The target is protein-(glutamine-N5) methyltransferase from Bifidobacterium.

Target sequence: MTEIVTMKLGPRRKLGWAEDLPEGGTRHLVGWDPKMEGDFEEIWRSGNSWWRLEPGRAVRCDLGIILTPDNVVACVAKINGIIKRDDMRMGFIGKPIHGEYDNWIGKTLERNDSKNPIAYFDERAILPPSKVTKDTEKLNR

Starting minibinder sequence: MKKERESFKLKPLEIKSLESLKEAIKELRKNSKDNELIPEEVIDEIEDVGKEYLKVAGGKIKKITISYNPEKGTIKVVAEK

Here is the predicted structure of the unmutated complex.
Amino acid sequence: MTEIVTMKLGPRRKLGWAEDLPEGGTRHLVGWDPKMEGDFEEIWRSGNSWWRLEPGRAVRCDLGIILTPDNVVACVAKINGIIKRDDMRMGFIGKPIHGEYDNWIGKTLERNDSKNPIAYFDERAILPPSKVTKDTEKLNR
Amino acid sequence: MKKERESFKLKPLEIKSLESLKEAIKELRKNSKDNELIPEEVIDEIEDVGKEYLKVAGGKIKKITISYNPEKGTIKVVAEK
Repeated sequence: MTEIVTMKLGPRRKLGWAEDLPEGGTRHLVGWDPKMEGDFEEIWRSGNSWWRLEPGRAVRCDLGIILTPDNVVACVAKINGIIKRDDMRMGFIGKPIHGEYDNWIGKTLERNDSKNPIAYFDERAILPPSKVTKDTEKLNR
Repeated sequence: MKKERESFKLKPLEIKSLESLKEAIKELRKNSKDNELIPEEVIDEIEDVGKEYLKVAGGKIKKITISYNPEKGTIKVVAEK
């Protein structure tokens, strides 16, 4: 049984250093800015890493959802690995998915009111966004 | 040997089953005790993460690849289905 991890971004901010990414390269900015909308690769790079996670839970996840600060789905990625630092933080290795989950992008994902940016869902328990709140264009189809 | 802190000492492990993971870990512990290449607690963690991937995936995974970067202190595990 696999799980879905959701990772909630804070506001866009500049780091004071070049921070390593799980799959190589570095980032200088993290967080969410509306100008990133649709740039799934940048959104994934902003949210895929250095979370405090339990390894046993993290390995169960094969789908990742990056959320804006307002719990709006910004990116969905396939996860196929983890990277663990010795400071108890972890990153996910994976790739943004294009097309397949576009009907989720831009919709609010209902999750608990926890202050923890990380929340997990059983793969079977996630509700399709189109059931509750649909893009008007998609509804007219 | 001592130029060492150099990461060439752990080639990525390619693991296709829980049985082969256990054998790889056994060999890794043996070699690391002789050469002090990888801390024991890192080997323990590699084993734990590898086991969990193999169990949770329910046989959907063809192999996992495990690597360790001693310079950064990171363990990476990638699954191929």

All structures and binding effects described here are computed predictions, not laboratory measurements.

## Design 1

Two binder residues change: Glu45 to Phe and Gly58 to Lys. Glu45, in the second helix, forms a salt bridge with target Lys84, while loop residue Gly58 has no steady target contact. Predicted affinity increases, making this the running best. Phe45 packs against target Pro55, Lys84 and Met90, whereas Lys58 only grazes target Met1. Binder Tyr53 trades packing on target Ile82 for a hydrogen bond to the target's Gly81 backbone. Covering a nonpolar patch with the ring plausibly helps, though neither substitution is tested alone.

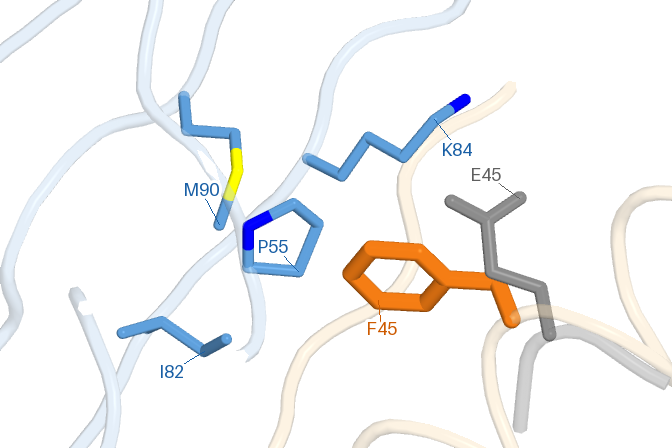
Glu45 to Phe near target Pro55, Ile82, Lys84 and Met90, with the old side chain gray, the new one orange and target residues blue. In every panel, a dashed line is a polar contact in that particular model; some don't hold up in repeat predictions, and the text doesn't count them.

## Design 2

Val56 to Ala shortens a second-helix side chain resting on target Arg60. The substitution is predicted to be neutral and is not kept. Alanine still reaches Arg60, suggesting that valine's extra methyl groups add little.

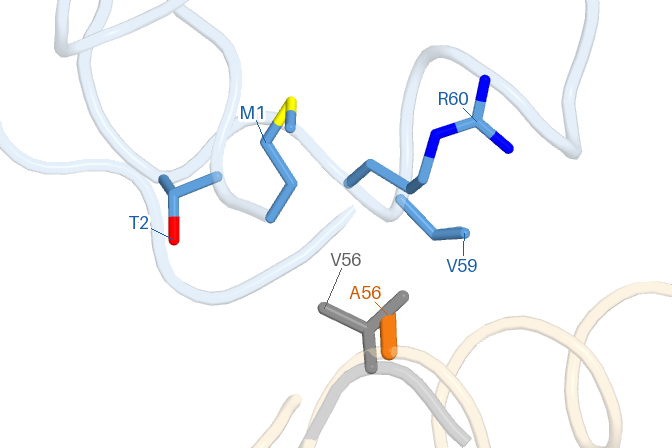
Val56 to Ala beside target Val59 and Arg60.

## Design 3

Tyr53 to Trp is paired with Ile75 to Glu. Tyr53 touches target Val59 and Gly81; Ile75, in the third strand, makes a backbone hydrogen bond with target Lys84. The design underperforms badly in silico. Trp53 packs against target Val59, Asn80 and Gly81 but loses tyrosine's hydrogen bond. Glu75 adds a salt bridge to Lys84, which may not repay the loss of a hydrophobic, strand-favoring residue.

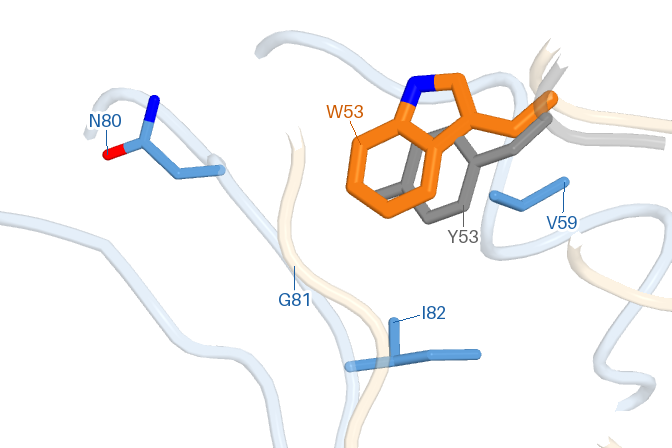
Tyr53 to Trp among target Val59, Asn80, Gly81 and Ile82.

## Design 4

The second helix takes Val49 to Ile and Glu52 to Gln. Val49 contacts target Ile82, while Glu52 lies against target Gly56 and Val59 and pairs with Arg60. Predicted affinity is essentially unchanged, so the running best stays. Ile49 packs on target Pro55 and Val59 instead, and Gln52 loses the salt bridge. Gain and loss may cancel, or both may be small.

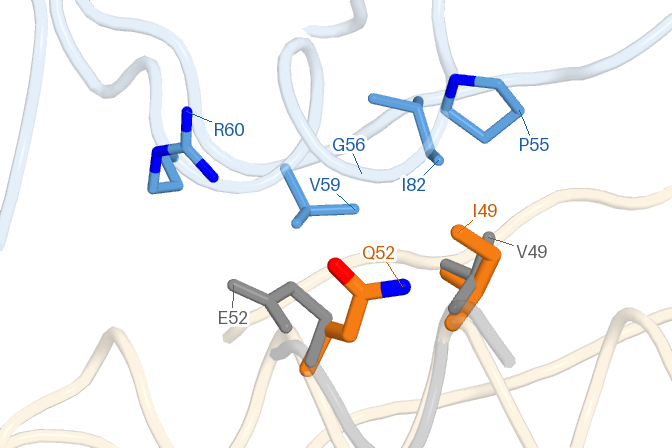
Val49 to Ile and Glu52 to Gln facing target Pro55, Gly56, Val59, Arg60 and Ile82.

## Design 5

Ile64 to Leu alters a second-strand residue with no steady target contact. By the model, this design is more likely to bind, and it becomes the running best. Leu64 also stays off the target, and binder Tyr53 loses its hydrogen bond. The contacts do not explain the gain; better packing within the binder is one possibility.

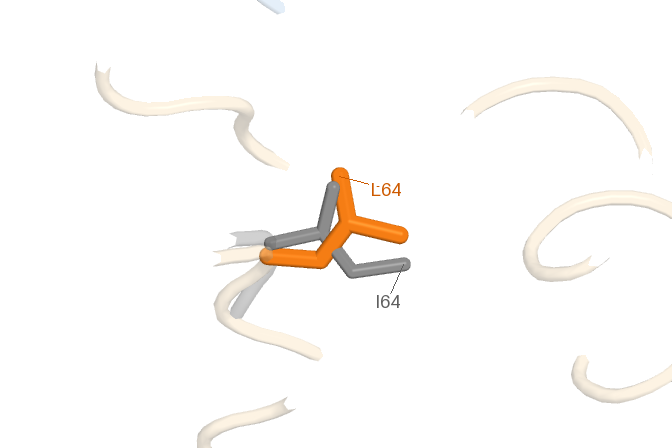
Ile64 to Leu, with no target residue close enough to draw.

## Design 6

Gly73 to Lys and Ala79 to Leu affect third-strand residues whose backbones hydrogen-bond to target Asp86 and Asn80, respectively. The pair is predicted to be deleterious. Leu79 keeps its bond and packs on Asn80, but Lys73 touches Asp86 without the backbone bond. A side chain at 73 may disturb this end of the strand pairing.

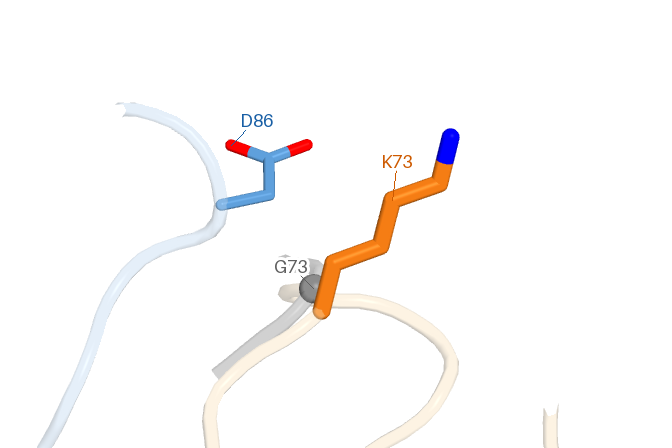
Gly73 to Lys beside target Asp86.

## Design 7

Phe45 to Lys comes with Ala79 to Val. Phe45 rests on target Pro55 and Lys84, and Ala79 bonds to the backbone of target Asn80. Predicted affinity decreases sharply. The binder shifts, leaving Lys45 barely in reach of target Asp86, and binder Glu52 switches from target Arg60 to Lys84. Val79 keeps its bond and touches target Val59. Replacing the ring with a positive charge near Lys84 is a likely cause.

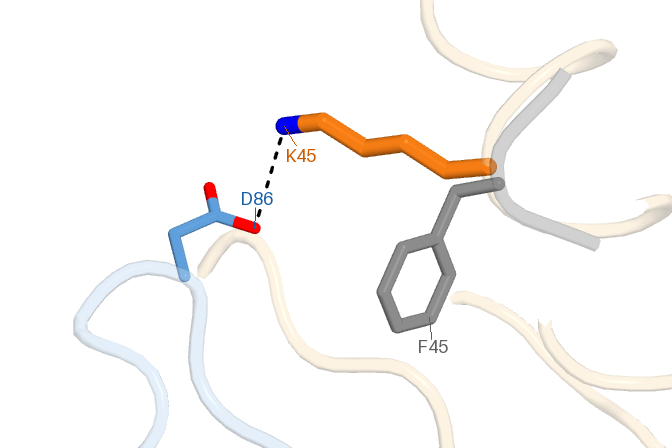
Phe45 to Lys near target Asp86, with the old binder laid onto the new pose.

## Design 8

Val56 to Ala, at the contact with target Arg60, returns in a binder that now carries Leu64. The design performs about as well in silico as the running best, which stays. Ala56 retains the contact, again suggesting that a small side chain suffices.

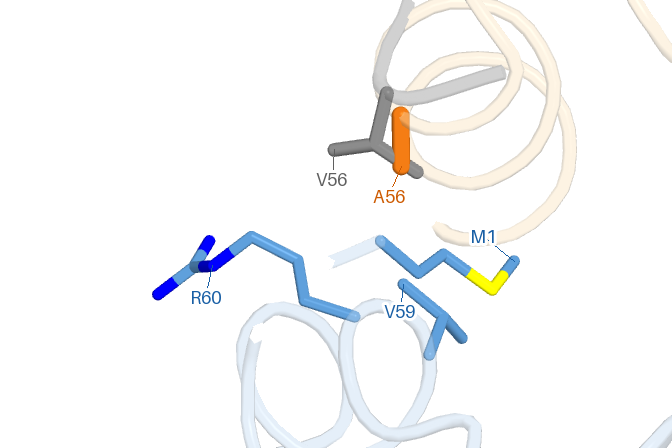
Val56 to Ala near target Met1, Val59 and Arg60.

## Design 9

Val56 to Ala is combined with Lys81 to Glu. Val56 leans on target Arg60, while the binder's terminal Lys81 has no steady partner. This design outperforms the running best in silico and replaces it. Glu81 forms a salt bridge with target Lys78, Ala56 still meets Arg60, and binder Tyr53 regains its hydrogen bond. Since Ala56 alone is neutral, the charge reversal near Lys78 probably supplies the gain.

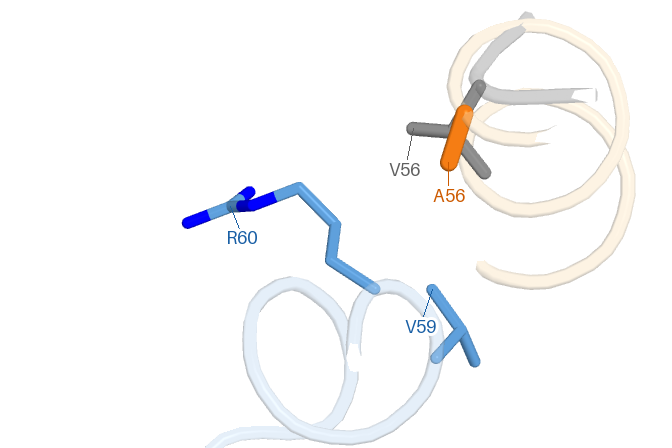
Val56 to Ala facing target Val59 and Arg60.

## Design 10

The substitutions are Lys58 to Leu and Ile75 to Leu. Lys58 brushes target Met1, and Ile75 pairs through its backbone with target Lys84. Predicted affinity decreases. Leu58 has no steady contact and Leu75 keeps the backbone bond, but binder Tyr53 loses its hydrogen bond and binder Val77 its packing on target Ile82. Leucine, lacking isoleucine's beta branch, may support the strand less well.

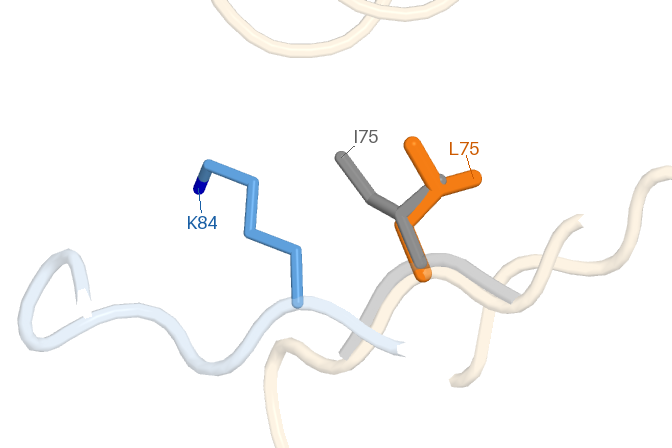
Ile75 to Leu beside target Lys84.

## Design 11

Ile75 to Leu now accompanies Glu81 to Met, changing the partners of target Lys84 and Lys78, respectively. The model rates this design less likely to bind. Leu75 preserves the backbone bond, while Met81 finds no steady contact. Losing the charge pair is a plausible cost, though Leu75 may contribute.

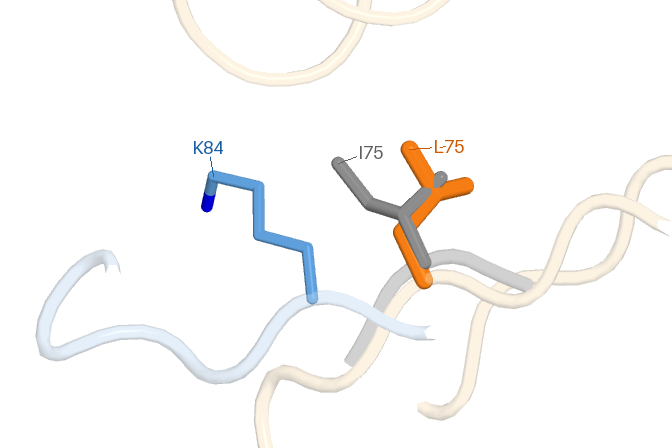
Ile75 to Leu next to target Lys84.

## Design 12

Gly73 to Leu and Glu81 to Gln change residues that bond to the backbone of target Asp86 and pair with target Lys78, respectively. The design underperforms in silico. Both interactions disappear: Leu73 only skims target Lys84 and Arg85, and uncharged Gln81 has no steady partner. Either loss could account for the decline.

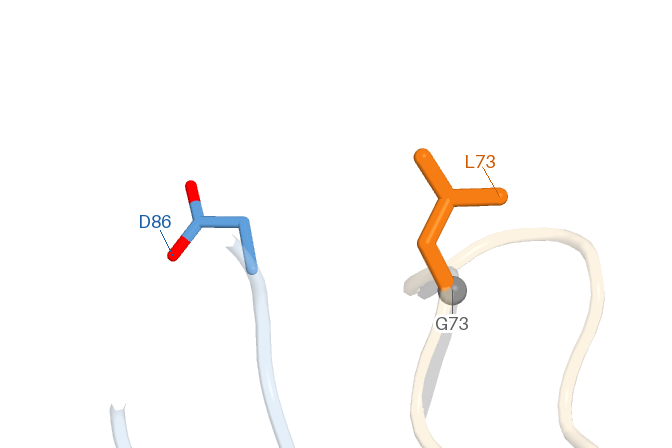
Gly73 to Leu near target Asp86.

## Design 13

Ala79 to Val is tried with Glu81 to Trp. Ala79 makes the backbone bond to target Asn80, and Glu81 the salt bridge to target Lys78. Together they are predicted to be deleterious. Val79 adds packing on Asn80 and Trp81 settles on target Met1, but the salt bridge and binder Tyr53's hydrogen bond are gone. Nonpolar bulk seems a poor exchange for these polar interactions.

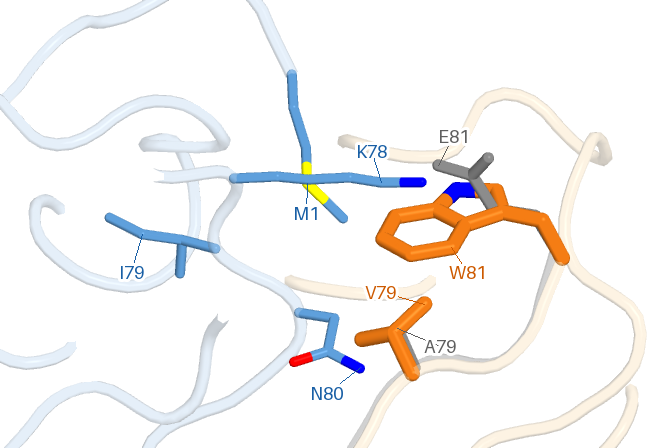
Ala79 to Val and Glu81 to Trp near target Met1, Lys78, Ile79 and Asn80.

## Design 14

Thr74 to Gln and Ile75 to Gln alter third-strand neighbors. Thr74 packs against target Ile83 and Arg85, and Ile75 bonds to the backbone of target Lys84. Predicted affinity decreases substantially. Gln74 hydrogen-bonds to target Asp20 but leaves Arg85, while Gln75 keeps its bond and packs on Lys84. Binder Phe45 loses target Pro55, and binder Glu52 its salt bridge. Removing two beta-branched residues may loosen the strand and unsettle the helix.

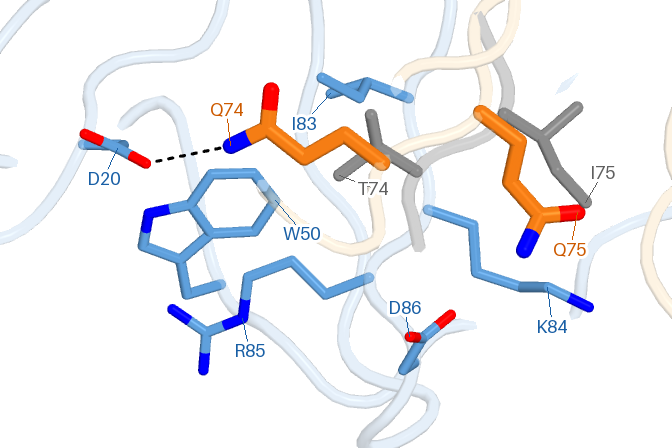
Thr74 to Gln and Ile75 to Gln near target Asp20, Ile83, Lys84 and Arg85.

## Design 15

Phe45 to Val shrinks the side chain covering target Pro55 and Lys84, while Ile75 to Trp enlarges Lys84's backbone partner. By the model, the result is far less likely to bind. Val45 touches only Pro55, and Trp75 spreads over target Pro55, Ile82 and Lys84. Binder Gly73 loses its backbone bond, so supplying the ring from the strand may distort the pairing.

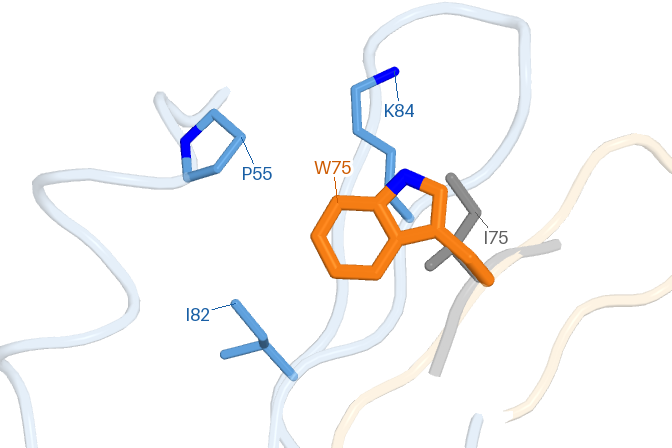
Ile75 to Trp against target Pro55, Ile82 and Lys84.

## Design 16

Phe45 to Arg and Thr74 to Glu put charges where the binder meets target Pro55 and Lys84, and target Ile83 and Arg85, respectively. The pair is predicted to be strongly deleterious. Glu74 keeps threonine's contacts, but Arg45 leaves the patch and scarcely touches target Asp86. As with lysine, lost ring packing is the likelier explanation.

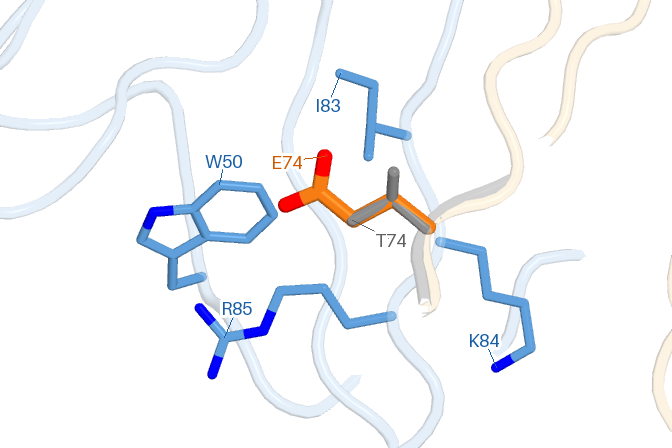
Thr74 to Glu near target Trp50, Ile83, Lys84 and Arg85.

## Design 17

Phe45 to Tyr adds a hydroxyl to the ring on target Pro55 and Lys84, and Gly73 to Arg replaces the backbone partner of target Asp86. The design underperforms by a wide margin in silico. Tyr45 only grazes Lys84, and Arg73 gains a salt bridge to Asp86 but loses the backbone bond. The hydroxyl may fit the nonpolar patch poorly, though the two effects cannot be separated.

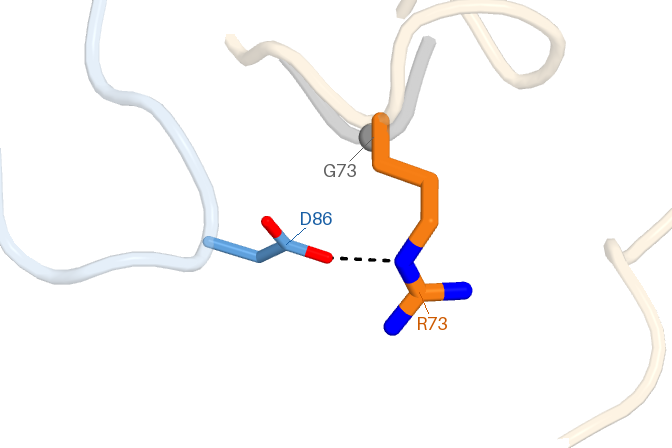
Gly73 to Arg beside target Asp86.

## Design 18

Glu81 to Asp shortens the side chain paired with target Lys78. Predicted affinity holds steady, and the running best stays. Asp81 barely reaches Lys78, suggesting that a nearby negative charge matters more than a close salt bridge.

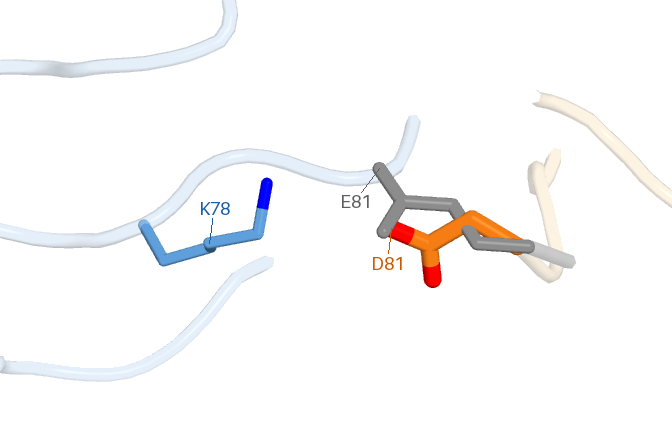
Glu81 to Asp near target Lys78.

## The overall best and what the target favors

Design 9 is the overall best, carrying Glu45 to Phe, Val56 to Ala, Gly58 to Lys, Ile64 to Leu and Lys81 to Glu. It far outperforms the starting binder in silico, with a confidently predicted interface.

Final sequence: MKKERESFKLKPLEIKSLESLKEAIKELRKNSKDNELIPEEVIDFIEDVGKEYLKAAKGKIKKLTISYNPEKGTIKVVAEE

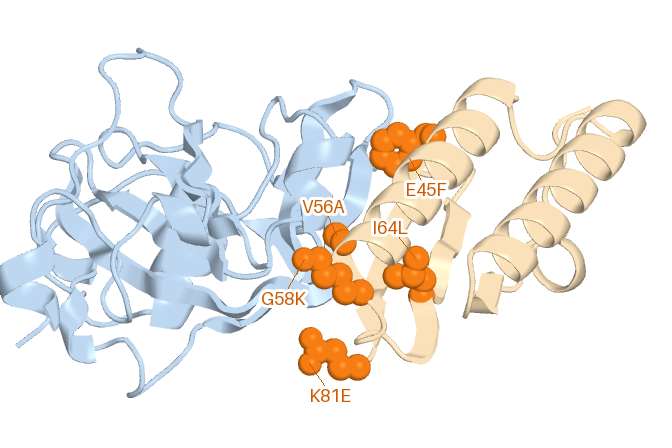
The final complex, with the target pale blue, the binder pale orange and side chains that differ from the start as orange spheres.

The predictions favor a binder strand whose positions 73, 75, 77 and 79 pair with the backbone of target Asp86, Lys84, Ile82 and Asn80. They prefer glycine at 73, beta-branched Thr74 and Ile75, and small Ala79. Binder Lys76 packs on target Ile83 and Ile93, and binder Lys72 pairs with target Asp20, though neither is varied.

On the helix, they favor Phe45 over target Pro55 and Lys84, and Tyr53 against target Val59 and Gly81. Alanine or valine serves at 56, and Glu52's salt bridge to target Arg60 appears dispensable, at least alongside Ile49. An acidic residue at binder position 81 suits target Lys78, and Leu64 is preferred away from the interface.

The predictions discourage charged, smaller or hydroxyl-bearing replacements for Phe45, bulky residues at 73, replacing Ile75, and removing the negative charge at 81. These warnings come from paired substitutions, so individual blame remains uncertain, but added side-chain contacts repeatedly fail to compensate for lost ring packing or backbone pairing.